# Tuning a nanobody against the GTP-binding protein EngA

The starting design is a 115-residue nanobody modelled with its three CDR loops across the strands and C-terminal tail of a sequence from EngA, a GTP-binding protein of Bacilli. The structures and binding effects here, however plausible, are computed rather than measured.

Target sequence: MSAKERTRLRTLFPYINEASENHKKRVQSSTLNEVVTDAISMNPTPTDKGRRLNVFYATQVAIEPPTFVVFVNDVELMHFSYKRYLENQIRAAFGFEGTPIHIIARKRN

Starting nanobody: QLQLVESGGGLVQAGGSMRLSCAASRNIEDFEVGWHRQAPGKQRELVAKIILEFATYADSVKGRFTISRDNTKNTVYLQMNSLKVEDTAVYYCAAYDLERERTYWGQGTQVTVSS

Numbering is sequential along each chain, not an antibody scheme. In CDR1, D30 hydrogen-bonds to target Y57 and N109 and rests against F71. In CDR2, I51 and F54 cover target V61, L52 lies on target V69, F71 and R106, and E53 salt-bridges to that arginine. Binder K49 sits near the similarly positive target R26. In CDR3, L98 touches target Y57 and T59, while E99 leans on target Y57 and pairs with R108.

Each round modifies the parent, meaning the best design so far.

## Round 1: D30->S/L52->W/F54->Y

These changes shorten the residue bonding to target Y57 and N109 and enlarge two covering the strands. Predicted affinity stays about the same, so the parent stands.

The binder shifts: S30 loses steady contact, W52 meets target Y57, F71 and R108, and Y54 moves onto F71. New hydrogen bonds to target S29 and T59 may help offset the lost salt bridges to R106 and R108.

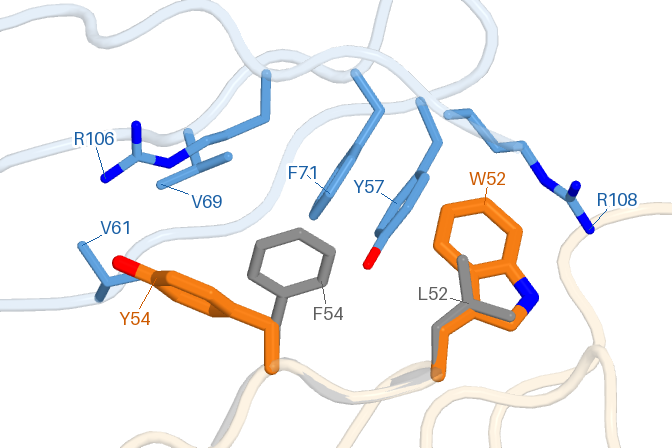
L52->W/F54->Y, with old side chains in gray, new ones in orange, and target residues including Y57, V61 and F71 in blue. Dashes in these pictures mark polar contacts in a single prediction; the description keeps to bonds found in a majority of the models.

## Round 2: E29->R/L98->D/E101->M

L98 lies on target Y57 and T59, while E29 and E101 only graze target N109 and S30, respectively. The computed verdict is detrimental.

No reliable pose emerges. Putting a charge where leucine packed is a plausible cost, but that change is not isolated.

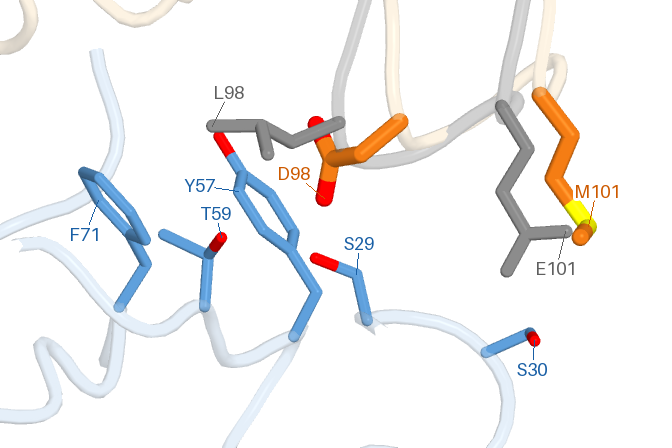
L98->D/E101->M, shown with target S29, S30, Y57 and T59.

## Round 3: D30->R/I51->L/E99->D

In the parent, D30 bonds to target Y57 and N109, I51 covers target V61, and E99 pairs with target R108. The combination is predicted to reduce affinity sharply.

The variant cannot be placed with confidence. Two changes are conservative, making the charge reversal at 30 the likeliest suspect.

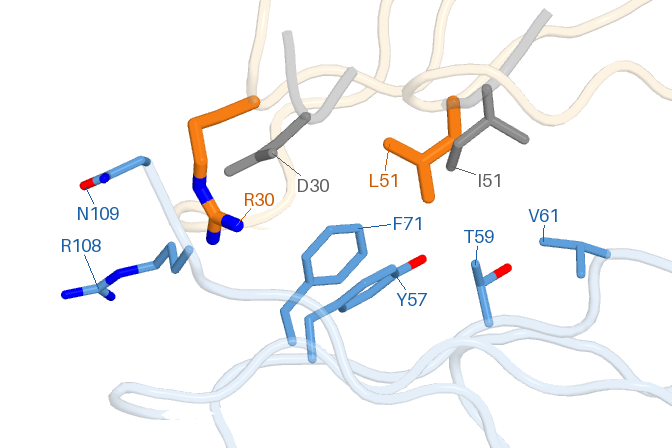
D30->R/I51->L, shown with target Y57, V61, R108 and N109.

## Round 4: D30->R

Now only the aspartate bonding to target Y57 and N109 is replaced. Carrying arginine, the binder is expected to bind far worse than the parent.

The pose is again uncertain, but this change alone suffices for a large loss. A long, positive side chain probably sits poorly near target R108.

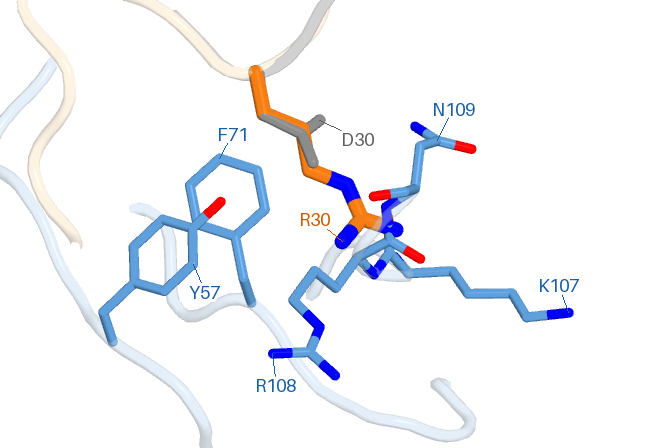
D30->R, shown with target Y57, K107, R108 and N109.

## Round 5: D30->Q

The same aspartate, beside target Y57, F71 and N109, becomes a longer, neutral amide. Predicted binding strengthens greatly, and this becomes the parent.

Q30 gives up the hydrogen bond to target Y57 but bonds to the backbone of both K107 and N109, lying against F71, R108 and N109. Its extra reach and hydrogen-bond-donating amide likely suit the tail's backbone.

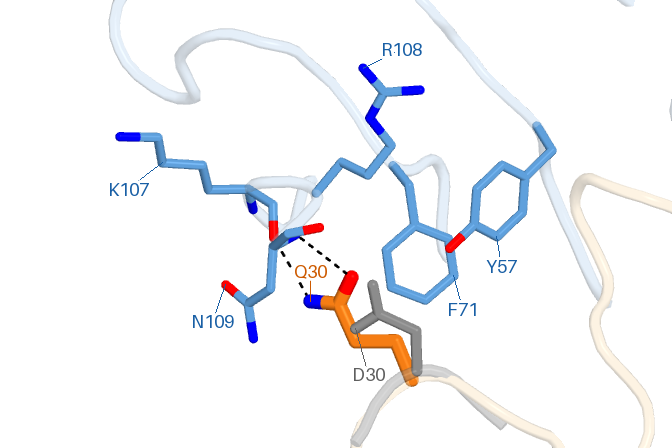
D30->Q, shown with target F71, K107, R108 and N109.

## Round 6: T56->E/Y96->L/E101->Q

T56 just brushes target R26, and neither Y96 nor E101 has a steady partner. Relative to the parent, the modelled association strengthens, and all three changes carry forward.

E56 forms a salt bridge with target R26, Q101 grazes target S29, and L96 stays off the interface. The new charge pair is the likeliest explanation, though its share is not separated out.

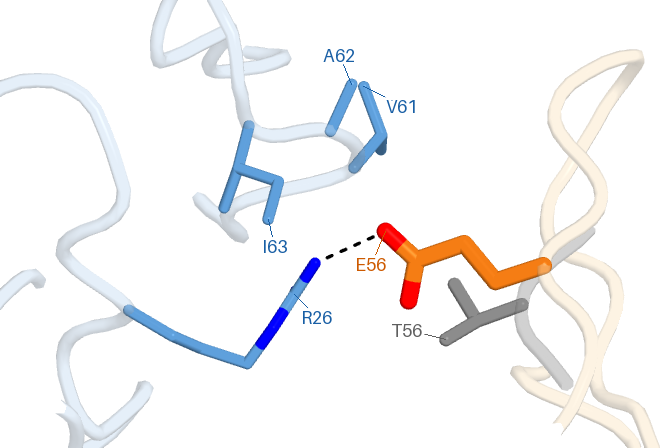
T56->E, shown with target R26, V61, A62 and I63.

## Round 7: Q30->V/E56->Y/E99->Y

Q30 holds the target's tail, while E56 and E99 pair with target R26 and R108. Predicted affinity drops steeply.

There is no trustworthy pose, but valine cannot make side-chain hydrogen bonds and tyrosine cannot replace a negative charge, so several anchors probably go together.

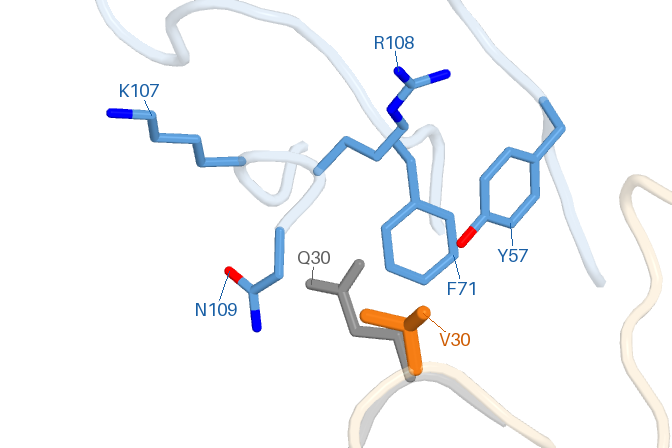
Q30->V, shown with target F71, K107 and N109.

## Round 8: Q30->R/L52->Y/E99->T

This replaces the tail-binding glutamine, the leucine on target V69, F71 and R106, and the partner of target R108. The prediction comes out unfavorable.

In a shifted pose, R30 bonds to the backbone of target N109 but lies near positive R108. Y52 meets target F71 and N109, and T99 hardly reaches the target. Trading a salt bridge for charge repulsion probably outweighs the new contacts.

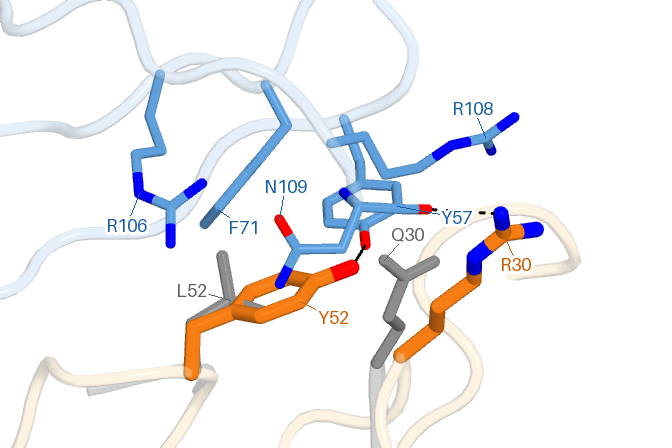
Q30->R/L52->Y, shown with target Y57, F71, R108 and N109.

## Round 9: E29->H/F54->I/E56->D

E29 skims target N109, F54 covers target V61 and I104, and E56 pairs with target R26. These changes are predicted to cut affinity substantially.

The binder finds no dependable placement. Losing the ring over a hydrophobic patch could matter, as could shortening the acid.

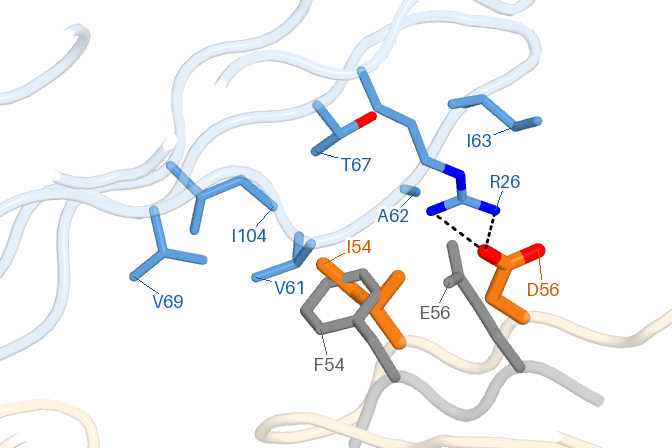
F54->I/E56->D, shown with target R26, V61, T67 and I104.

## Round 10: E29->S/L52->I/L98->Y

E29 is peripheral, whereas L52 sits on target V69, F71 and R106, and L98 on target Y57 and T59. This binder is expected to bind much worse than the parent.

Its pose is unresolved. Different branching at 52 or a bulky ring at 98 might disturb packing on the strands.

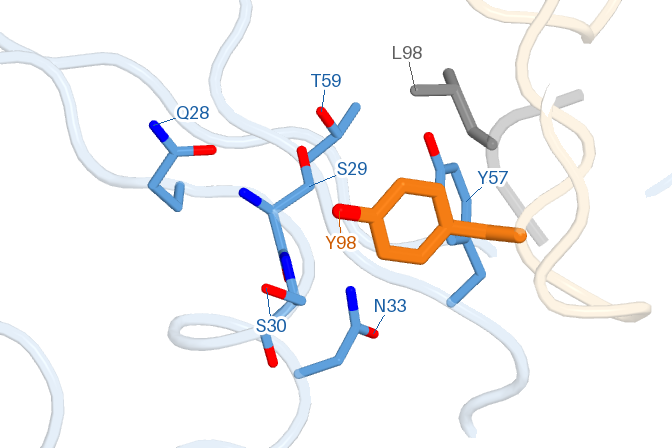
L98->Y, shown with target S29, N33, Y57 and T59.

## Round 11: Q30->N/E56->D/Q101->D

The residues facing the target's tail, R26 and S29 each get shorter. The modelled interaction weakens greatly.

D56 keeps the salt bridge, but N30 loses the backbone hydrogen bonds and D101 has no steady contact. This suggests that an amide at 30 needs glutamine's length, although the other changes may contribute.

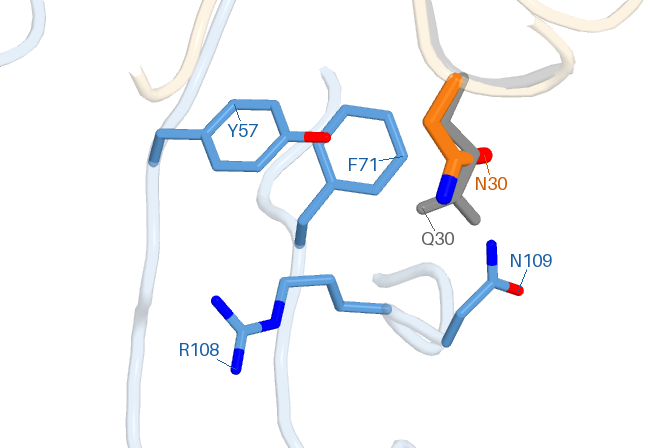
Q30->N, shown with target Y57, F71, R108 and N109.

## Round 12: E29->N/E53->V/E99->V

Three acids go: one grazing target N109, and the partners of target R106 and R108. The computed association is far weaker than the parent's.

No convincing pose results. Leaving both arginines without their counter-charges is a reasonable explanation.

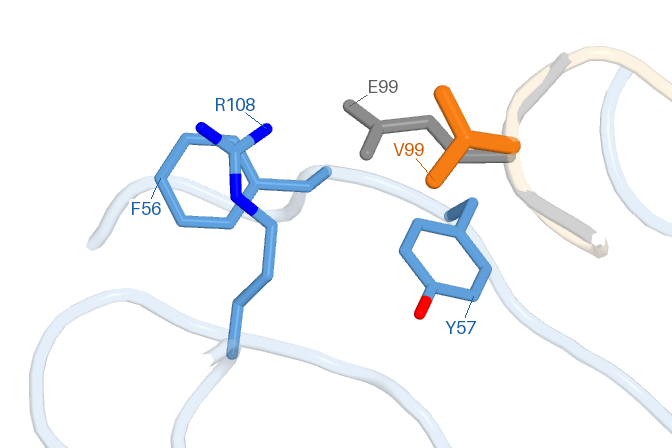
E99->V, shown with target F56, Y57 and R108.

## Round 13: L98->P

Proline replaces the leucine on target Y57 and T59. Predicted affinity is essentially unchanged, and the parent stays.

P98 keeps both contacts, so a compact side chain seems sufficient. Elsewhere, F54 gains target T67 and Q101 hydrogen-bonds to target S29, while E99 loses its packing against target R108.

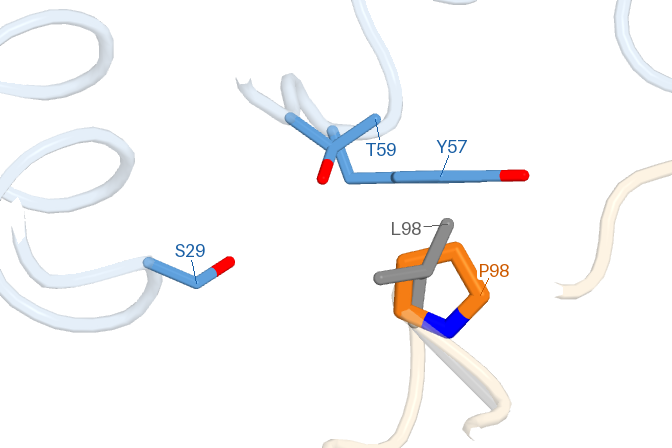
L98->P, shown with target S29, Y57 and T59.

## Round 14: Q30->D

The glutamine bonding to the backbone of target K107 and N109 reverts to aspartate. The computed effect is detrimental.

D30 still engages target F71 and N109, but loses the K107 bond and the R108 packing. That supports the reading of round 5: reach and a donor group appear to matter.

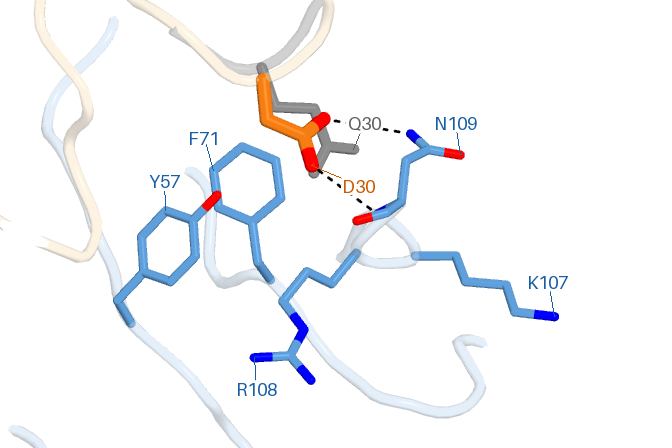
Q30->D, shown with target F71, K107, R108 and N109.

## Round 15: I28->V/I51->L/L98->P

I28 has no steady partner, I51 covers target V61, and L98 lies on target Y57 and T59. The set is predicted to roughly preserve affinity and is not adopted.

L51 still covers target V61, and P98 retains target Y57. Similar hydrophobic coverage probably explains the tolerance.

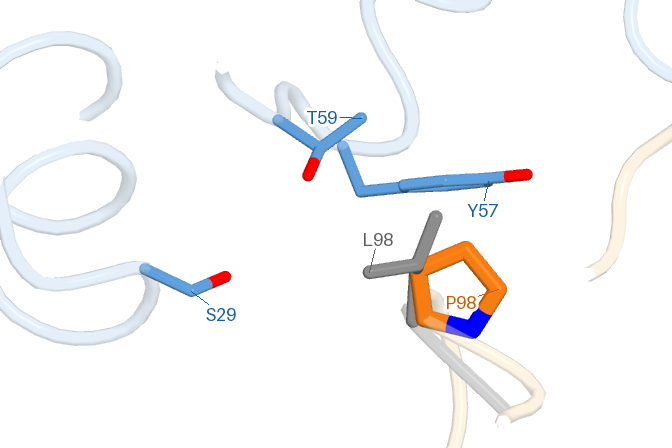
L98->P, shown with target S29, Y57 and T59.

## Round 16: K49->Y/L98->M/E99->W

K49 sits near target R26, L98 on target Y57 and T59, and E99 against target Y57 and R108. With these changes, the binder is expected to bind far worse.

Packing actually spreads: Y49 meets target R26, and M98 and W99 both reach target F71. However, the salt bridges from 56 and 99 disappear, although binder E32 picks up target R26. The added bulk apparently cannot make up for the original charge pairs.

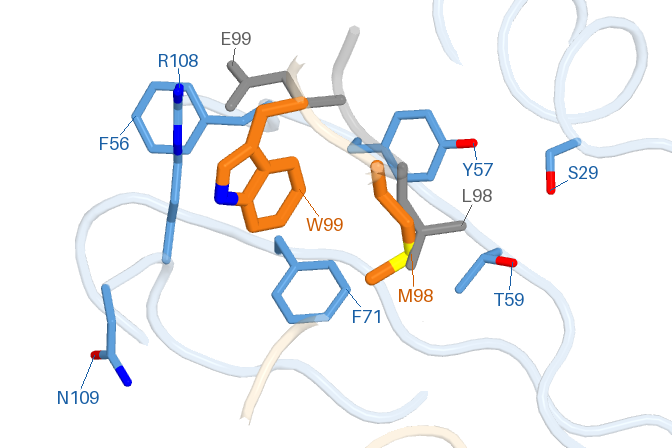
L98->M/E99->W, shown with target Y57, T59, F71 and R108.

## Round 17: I28->V/L98->P/R100->Y

Of these three, only L98 steadily touches the target, at Y57 and T59. Predicted binding strengthens, and the variant becomes the parent.

P98 keeps that packing, while V28 and Y100 make no steady contact. F54 gains target T67 and Q101 bonds to target S29, as some packing on target R106 and R108 is lost. The same gains appeared in round 13 without benefit, so contacts do not explain the improvement. Removing a positive charge near a basic target may help, but R100->Y is not tested alone.

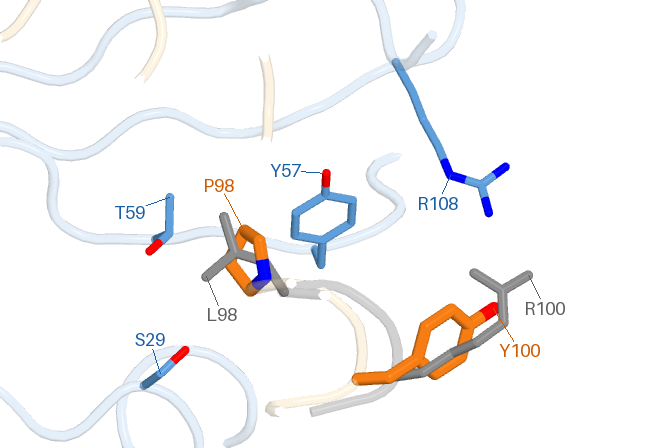
L98->P/R100->Y, shown with target S29, Y57, T59 and R108.

## Round 18: P98->F

Phenylalanine replaces the proline on target Y57 and T59. Relative to the parent, the modelled association weakens greatly.

F98 touches the same two residues, but Q101 loses its hydrogen bond to target S29. Leucine did as well as proline without that bond, so a poor fit of the larger ring seems the better explanation.

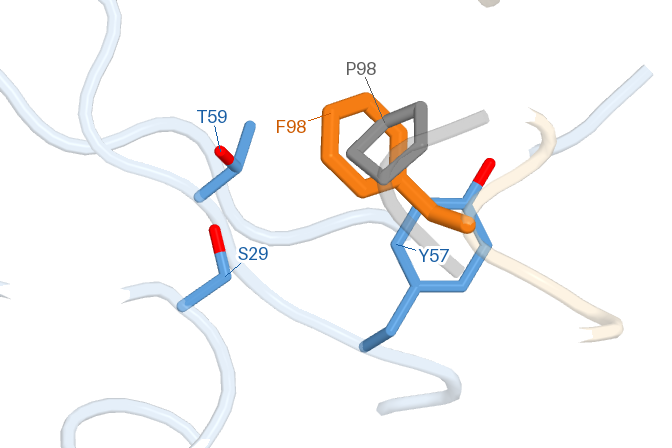
P98->F, shown with target S29, Y57 and T59.

## What this target wants

The best design comes from round 17 and carries I28->V/D30->Q/T56->E/Y96->L/L98->P/R100->Y/E101->Q. Its interface is confidently modelled, and it is predicted to bind far better than the start.

Final nanobody: QLQLVESGGGLVQAGGSMRLSCAASRNVEQFEVGWHRQAPGKQRELVAKIILEFAEYADSVKGRFTISRDNTKNTVYLQMNSLKVEDTAVYYCAALDPEYQRTYWGQGTQVTVSS

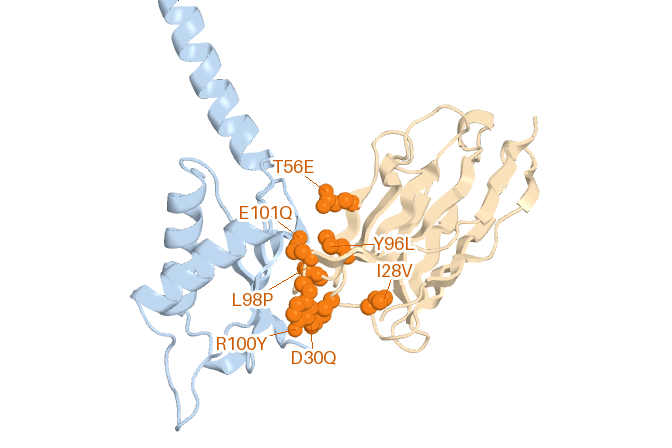
The whole final complex, with the target in pale blue, the binder in pale orange, and side chains that differ from the start as orange spheres.

The predictions most clearly favor glutamine at binder position 30, long enough to hydrogen-bond to the backbone of target K107 and N109. They also favor glutamates at 53, 56 and 99, facing target R106, R26 and R108, though that evidence comes from combined changes.

Between these polar anchors, the favored design lays hydrophobic side chains on the strands: isoleucine at 51 on target V61 (leucine seems tolerated), leucine at 52 on target V69 and F71, and phenylalanine at 54 on target V61, T67 and I104. Proline or leucine suits position 98 against target Y57 and T59, and glutamine at 101 can bond to target S29.

The predictions argue against arginine or a shortened side chain at 30, an aromatic ring at 98, and trading salt-bridging acids for extra packing.